# Tuning a minibinder against an IS200/IS605 transposase

The target is a bacterial transposase of the IS200/IS605 family, a group of enzymes that move mobile DNA elements.

Target sequence: MDENTHDWRTGRHVVYELHAHIVFVTKYRRKVMTPRVAKLLEETFGEVCERFECELEEFETDKDHAHLLVAYPPKTQLSTLVMSLKTNSSKRVREQDWPEVRQALRGDHFWSPSYCIVSCGGAPLEIVREYIRDQQKPNRKYRRKTNE

The binding site centres on the target strand running from Y115 to S119, beside a sheet surface formed by H21, V23, V25, H65 and H67. To one side lies a loop carrying K27, Y28 and R29. To the other is a helical stretch presenting V128, Y131, I132 and Q135, followed by a loop with R140.

The starting design is a 69-residue minibinder: QIERYEFDGDTIFIFYNPNGRVFIPRIDKGDDDEELFKDAILRILKNNPSFSGLLSAEEFEELEKALFQ

A model of the two together, with the target as the first chain:
């Protein structure tokens, strides 16, 4: 019996499994999601998720965006996962040097620097605070504003 | 229910609703596709079946207002 299968599934799915929708949009909403680009994106996202001890549960694309459903344990640093997903996927797609990608991007980045995470199932406030704290990298300052 | 965190060049919005859902749009402010991104995200959240029922009409309006302020 595979020891990794028992520990991985039990630990990830029973006690502390969390789910997040992650949405990436192509830079300038360029319509670059051809079938072969989407296939490579899915493969790459799946591999990155595995390295982070996460699971890519669903993957959808449309012409200008990708939508991932990711199962992750509470210890996952979401900001780090997102950056790895974007960096690795952009690199692999560009390495193919496919004409439709090269022509559409015109030397620009593949992804918009903006993204959206939608947490399902009520992520604990500690996870949200850690995500915010992780945005405070050495060269960044922030101030909190209340709209109320 | 809305917290707004501003960084040099970035804004993060965090929305809390009664169901415990958290919406974390991260916007790179000043980027030249900022408005295109905001429009895309609103359309995706509104029209994609995977997001059906996540936001009430009132919550969606609140998100839209916060994004375009």
């Amino acid at each position: 019996m595979d020891e990794n299968t028992h520990d991985w599934r039990t630990g990830r799915h029973v006690v502390y499994e969390l789910h997040a929708h992650i949405v990436f949009v192509t830079k300038y909403r360029r319509k670059v999601m051809t079938p072969r680009v989407a296939k490579l994106l899915e493969e790459t996202f799946g591999e990155v998720c595995e390295r982070f001890e996460c699971e890519l549960e669903e993957f959808e694309t449309d012409k200008d965006h990708a939508h991932l459903l990711v199962a992750y344990p509470p210890k996952t640093q979401l900001s780090t996962l997102v950056m790895s997903l974007k960096t690795n996927s952009s690199k692999r797609v560009r390495e193919q040097d496919w004409p439709e990608v090269r022509q559409a991007l015109r030397g620009d980045h593949f992804w918009s620097p903006s993204y959206c995470i939608v947490s399902c199932g009520g992520a604990p406030l500690e996870i949200v605070r850690e995500y915010i704290r992780d945005q405070q990298k050495p060269n960044r300052k922030y101030r909190r504003k209340t709209n109320e | 229910q809305i917290e707004r965190y501003e960084f040099d060049g970035d804004t993060i919005f965090i929305f809390y609703n009664p169901n415990g859902r958290v919406f974390i749009p991260r916007i790179d402010k000043g980027d030249d596709d900022e408005e295109l991104f905001k429009d895309a995200i609103l359309r995706i959240l509104k029209n994609n079946p995977s997001f059906s029922g996540l936001l009430s009409a009132e919550e969606f309006e609140e998100l839209e207002k916060a994004l375009f302020q």

All the structures and binding effects here come from computer prediction, and none from a laboratory experiment. Each variant makes one substitution in the best design so far, and is carried forward only if it beats that design.

## F51→S

Does F51→S make the binder stickier? No, it is predicted to be less sticky. The binder's F51 reaches from a loop to pack against target H21, V23, H67 and V118, whereas serine only grazes H67. A small polar side chain probably leaves this greasy patch poorly covered.

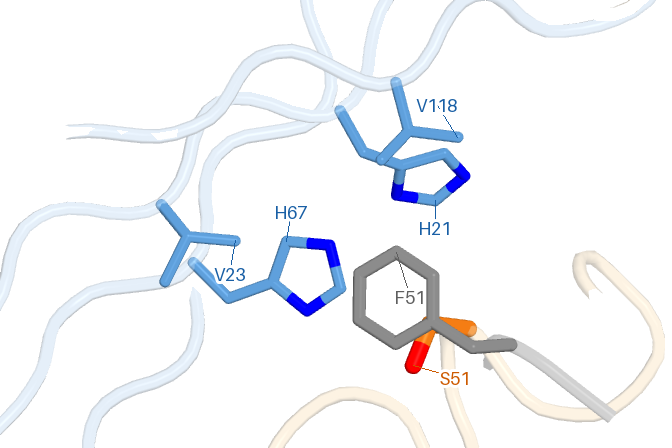
F51→S near target H21, V23, H67 and V118, with the old side chain in gray, the new one in orange and target residues in blue. In every panel, a dashed line is a polar contact in that particular model; the description keeps to bonds found in a majority of the models.

## D8→S

Does D8→S increase binding, decrease it or leave it unchanged? Predicted binding decreases. The binder's loop residue D8 makes a backbone hydrogen bond to target K141, while serine holds no lasting contact. The binder's first strand also loses links to target R144 and K145. Serine has the same backbone groups, so the effect may come through loop shape or lost negative charge.

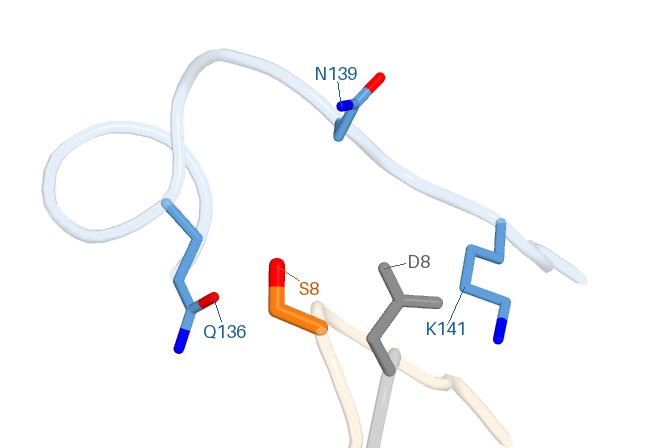
D8→S with target Q136, N139 and K141.

## I27→D

Would the binder stick better with I27→D? No, modelled binding becomes much worse. The binder's I27, in its third strand, only brushes target S114, and aspartate finds no steady partner. The binder shifts, changing its backbone pairing with the target strand. Aspartate is a poor strand former, so the damage may begin within the binder.

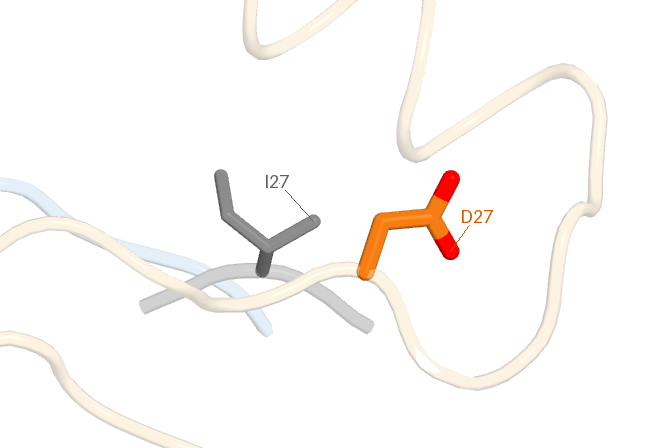
I27→D, with the old binder overlaid on the new pose.

## A40→E

Is the binder stickier with A40→E? No, it is predicted to be far less sticky. A40, on the binder's first helix, nestles against target V25 and R29. With glutamate there, no reliable bound arrangement emerges. Although R29 offers an opposite charge, the space probably cannot take a long, charged side chain.

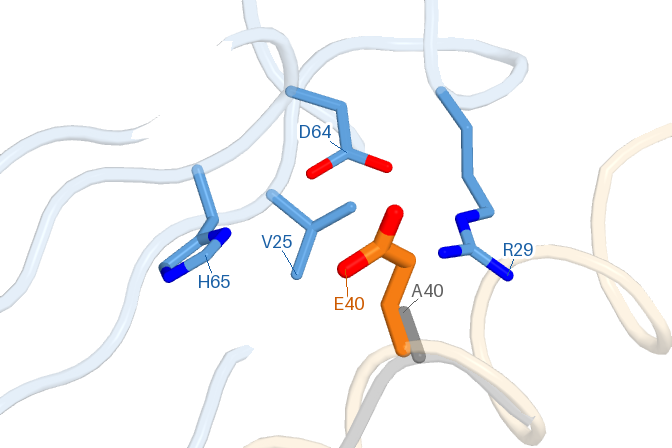
A40→E overlaid on the earlier pose, with target V25, R29, D64 and H65.

## I12→K

Which way does I12→K move binding? Down, in the prediction. From the binder's second strand, I12 packs against Y131, I132 and Q135 on the target helix. Lysine keeps only Q135, suggesting that a flexible, charged chain is a poor replacement for a compact hydrophobic one on this face.

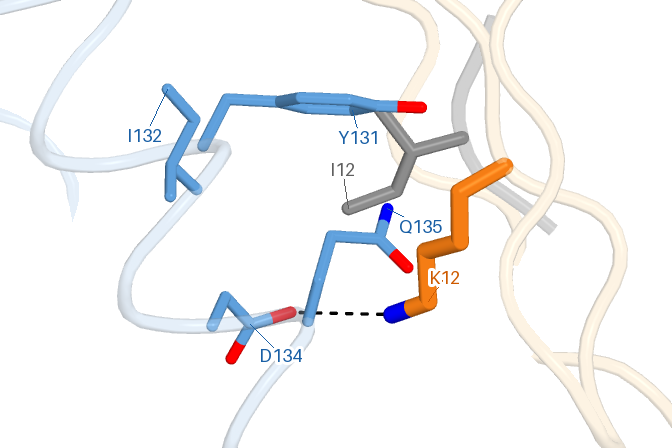
I12→K with target Y131, I132, D134 and Q135.

## I27→F

Does I27→F improve the binder's hold? No, computed binding worsens. Like isoleucine, phenylalanine merely skims target S114, yet the binder moves and loses contacts with target Y142, R144 and K145. Direct contacts explain little here. Since aspartate also fares poorly, isoleucine's branched shape may help support the binder's strand.

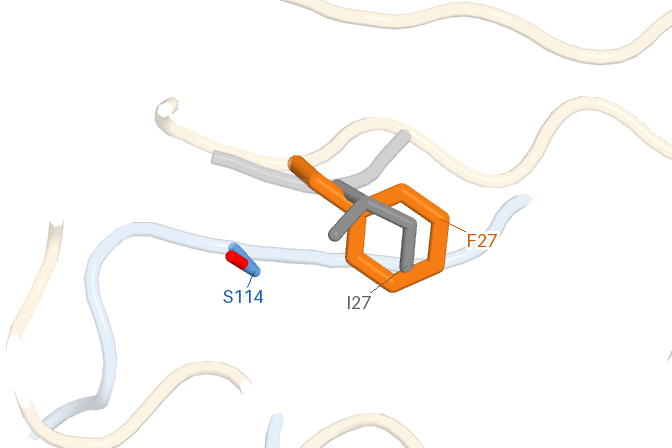
I27→F with target S114.

## F51→L

Does F51→L make for a stickier binder? Yes, it is predicted to be stickier. Leucine keeps the packing on target H21, V23 and H67 but gives up V118. Elsewhere, binder I24 gains contact with target I117, and binder I44 with target V23. Taken with the serine result, this suggests the patch needs a hydrophobic group but accommodates leucine better than a ring. This variant becomes the best design so far.

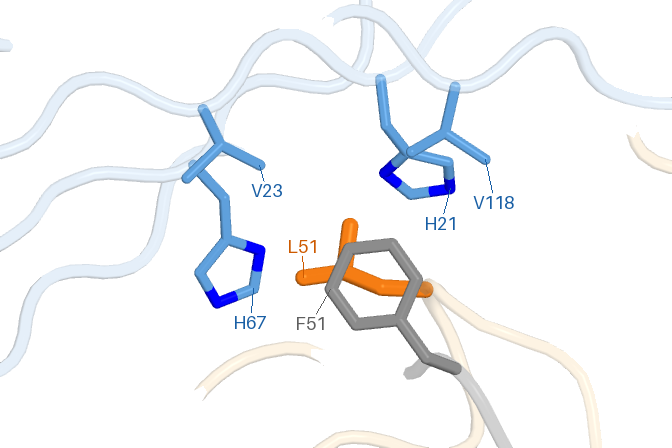
F51→L with target H21, V23, H67 and V118.

## F7→L

Is binding increased, decreased or unchanged by F7→L? It is predicted to decrease sharply. In the best design so far, the binder's loop residue F7 rests on target Q135 and R140. Leucine hardly reaches the target, just brushing R143, and the binder shifts, with its I24 leaving target I117 and Y131. A flat ring may lie against those long polar side chains in a way leucine cannot.

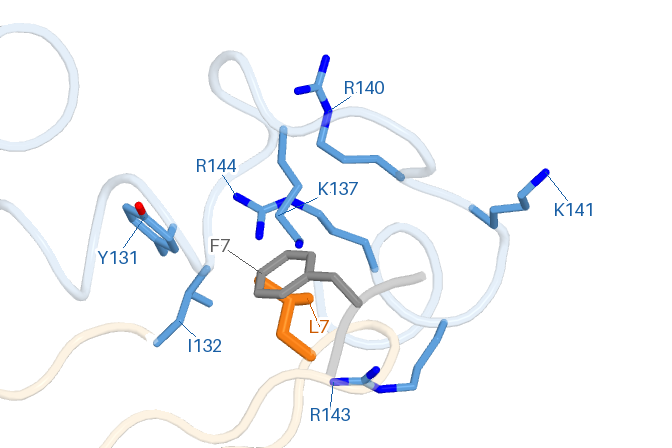
F7→L with target residues including Y131, I132, R140 and R143.

## G30→K

Does G30→K help the binder stick? No, predicted binding is much worse. Neither residue makes a steady target contact from this binder loop, but the pose changes and binder Y5, F7 and I12 lose contacts with the target helix. The cause may be indirect: glycine allows unusual backbone angles, and lysine adds positive charge beside binder D31, D32 and D33, which pair with target K27.

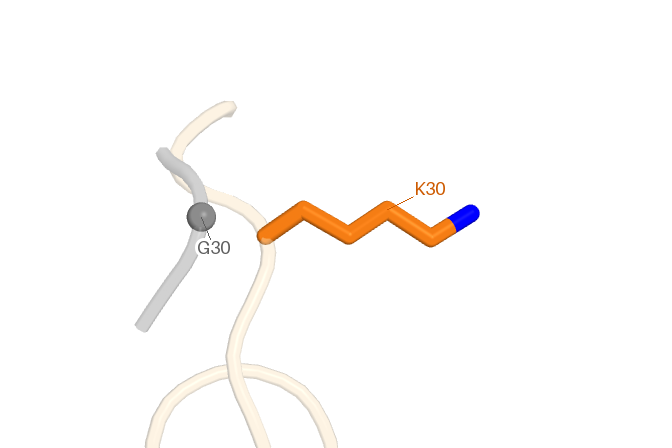
G30→K, with the old binder overlaid on the new pose.

## I14→A

Will I14→A make the binder stickier? No, the modelled binder is less sticky. I14, in the binder's second strand, packs on target V128 and I132, while alanine barely reaches I132. Neighbouring binder I12 also loses target Y131. A methyl group seems too short to fit against this hydrophobic face.

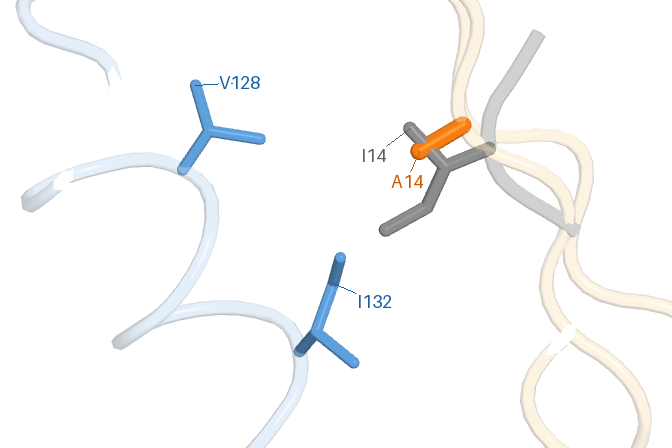
I14→A with target V128 and I132.

## D10→N

What does D10→N do to binding? It causes a large predicted decrease. D10, in the binder's second strand, forms a salt bridge with target R140. Asparagine is nearly the same shape but neutral, and the variant has no dependable pose. That points to the negative charge as the important feature.

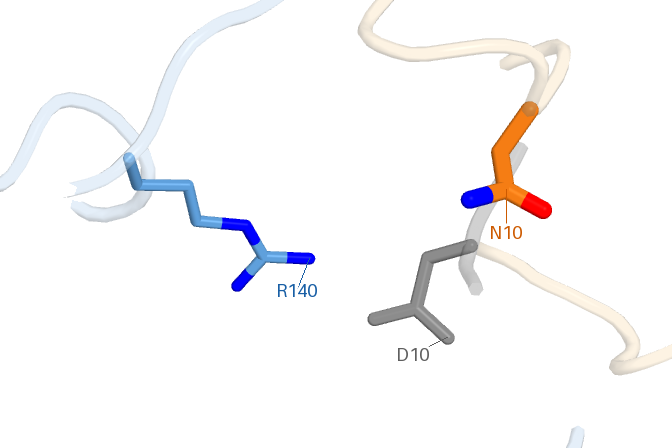
D10→N overlaid on the earlier pose, with target R140.

## I14→L

Does the binder hold on better with I14→L? No, binding is expected to be worse. Leucine still packs on target V128 and I132, though binder L51 loses target V23. The local contacts do not explain the decline. With alanine also falling short, isoleucine's particular shape and preference for strands may both matter.

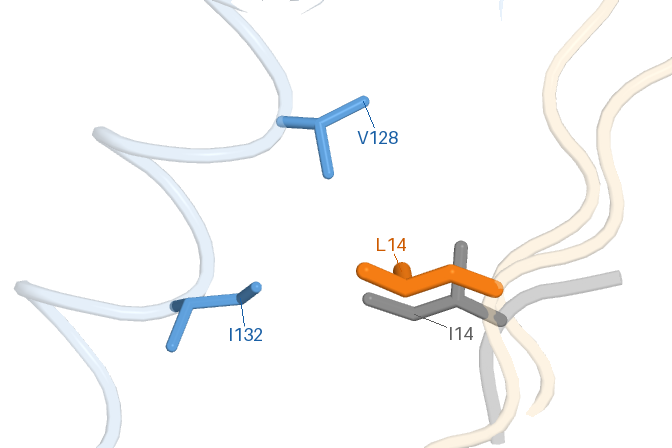
I14→L with target V128 and I132.

## Y5→M

Is Y5→M a stickier binder? No, it is far less sticky in the prediction. Y5, in the binder's first strand, leans on target I132. With methionine, the complex cannot be placed with confidence. The rigid ring may brace this edge of the interface better than a flexible chain can.

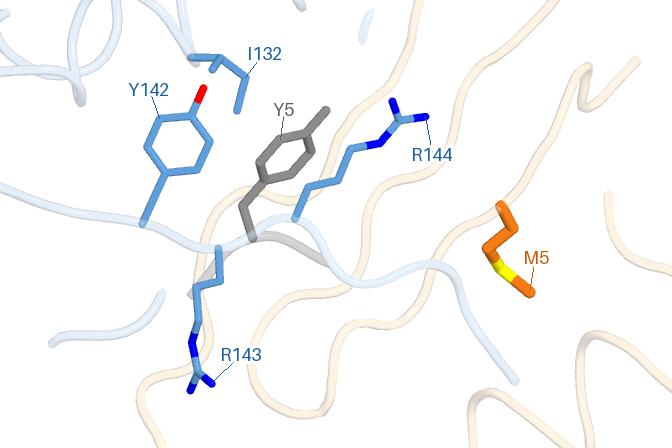
Y5→M overlaid on the earlier pose, with target I132, Y142, R143 and R144.

## L36→F

Does L36→F raise binding, lower it or make no difference? Computed binding drops steeply. L36, on the binder's first helix, fits against target Y28 and R29. Phenylalanine yields no trustworthy pose, perhaps because its broader ring crowds the target loop.

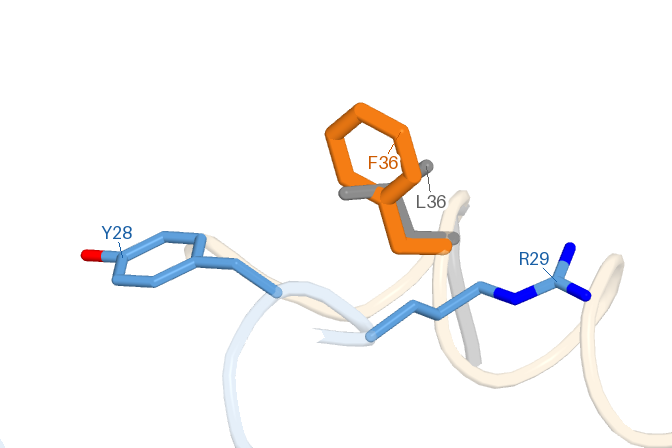
L36→F overlaid on the earlier pose, with target Y28 and R29.

## R26→K

Would R26→K improve binding? No, it is predicted to make binding worse. R26, in the binder's third strand, pairs its backbone with target Y115, packs on it, and makes further hydrogen bonds to Y115 and Q135. It also sits near the like-charged target R140. Lysine is no longer close to R140 and keeps most contacts, but drops the extra bond to Y115. It may thus give up an interaction while still carrying positive charge.

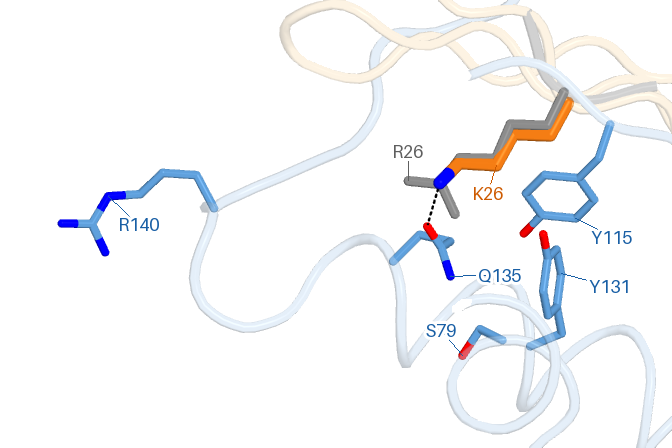
R26→K with target S79, Y115, Y131, Q135 and R140.

## R26→I

Does R26→I leave the binder stickier? Yes, the prediction is a stickier binder. Isoleucine loses arginine's contacts with target Y115 and Q135 and just grazes S114. The binder shifts, so that its R21 replaces V22 in pairing with target S119, and its D10 hydrogen-bonds to target Y131. Unlike lysine, isoleucine removes the positive charge and favors strands, which may outweigh the lost bonds, though the shift makes the cause uncertain. It joins F51→L in the best design so far.

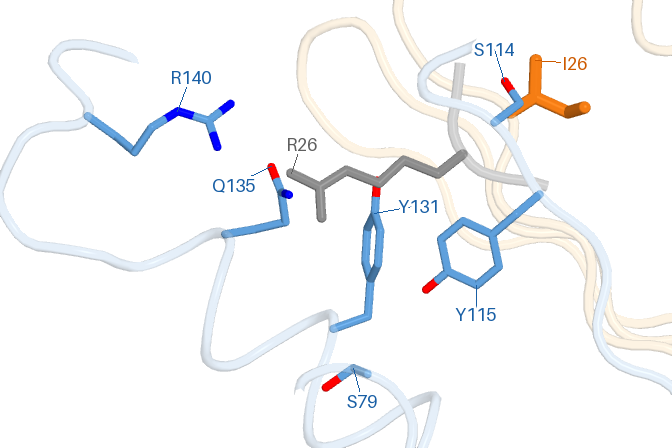
R26→I with target S79, S114, Y115, Y131, Q135 and R140.

## L45→Y

Does binding rise, fall or hold steady with L45→Y? It is predicted to fall. L45, on the binder's first helix, lightly touches target C116 and V118. Tyrosine packs against both, but the binder moves and its R21 loses target S119 and P124. Closer contact here brings no overall benefit, possibly because the ring disturbs the surrounding fit.

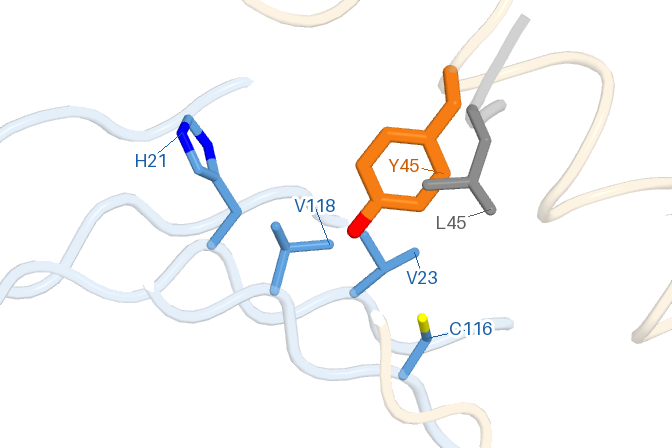
L45→Y with target H21, V23, C116 and V118.

## L45→V

Does L45→V give the binder a better grip? No, modelled binding is worse. Valine has no steady target contact, and the pose again shifts, breaking the same contacts of binder R21. With both a larger and a smaller residue losing ground, leucine seems well sized for the spot, and it also suits a helix better than valine does.

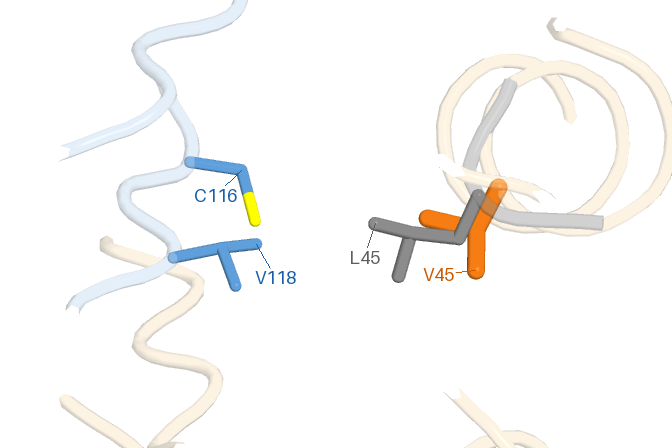
L45→V with target C116 and V118.

## G9→D

Does G9→D make the binder stickier? Yes, it is computed to be stickier. Glycine has no steady target contact from this binder loop, whereas aspartate forms a salt bridge with target R140. The binder shifts, and its V22 and I24 regain their backbone pairing with target S119 and I117. The added charge probably helps anchor the loop, although the rearrangement may also contribute. This substitution is kept.

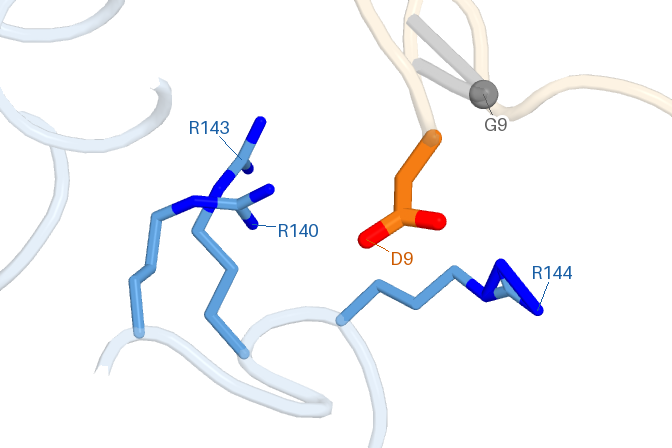
G9→D with target R140, R143 and R144, the old binder overlaid on the new pose.

## The final design

The best design overall carries G9→D + R26→I + F51→L: QIERYEFDDDTIFIFYNPNGRVFIPIIDKGDDDEELFKDAILRILKNNPSLSGLLSAEEFEELEKALFQ

It is predicted to bind far better than the starting design, with a confidently modelled interface. In this pose, binder D8 and D9 both form salt bridges with target R140, and binder I26 packs on target Y115 and pairs with its backbone.

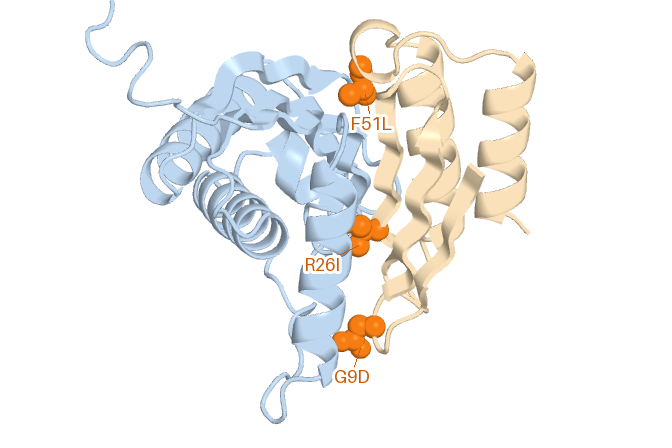
The final complex, with the target in pale blue, the binder in pale orange and the changed side chains as orange spheres.

## What this target wants from a binder

The predictions favor a binder that extends the target's sheet, with binder V22, I24 and I26 pairing with target S119, I117 and Y115. Isoleucine is preferred to arginine or lysine at binder position 26, and to aspartate or phenylalanine at 27.

Hydrophobic side chains flank this pairing, and their shape matters. Toward the target helix, the predictions favor aromatics at binder positions 5 and 7 and isoleucine at 12 and 14. Toward the target sheet and adjoining loop, they favor leucine at 36, 45 and 51 and a small alanine at 40, with binder F37, I41 and I44 completing the packing.

Negative charge suits both ends of the site: aspartates at binder positions 8 to 10 near target R140, at 31 to 33 against target K27, and at 39 against target R29. The latter two contacts persist in the final design but are untested by substitution.

The predictions argue against removing the charge at binder position 8 or 10, putting lysine at 12 or in place of the glycine at 30, making 51 small and polar, or adding bulk at 36, 40 or 45.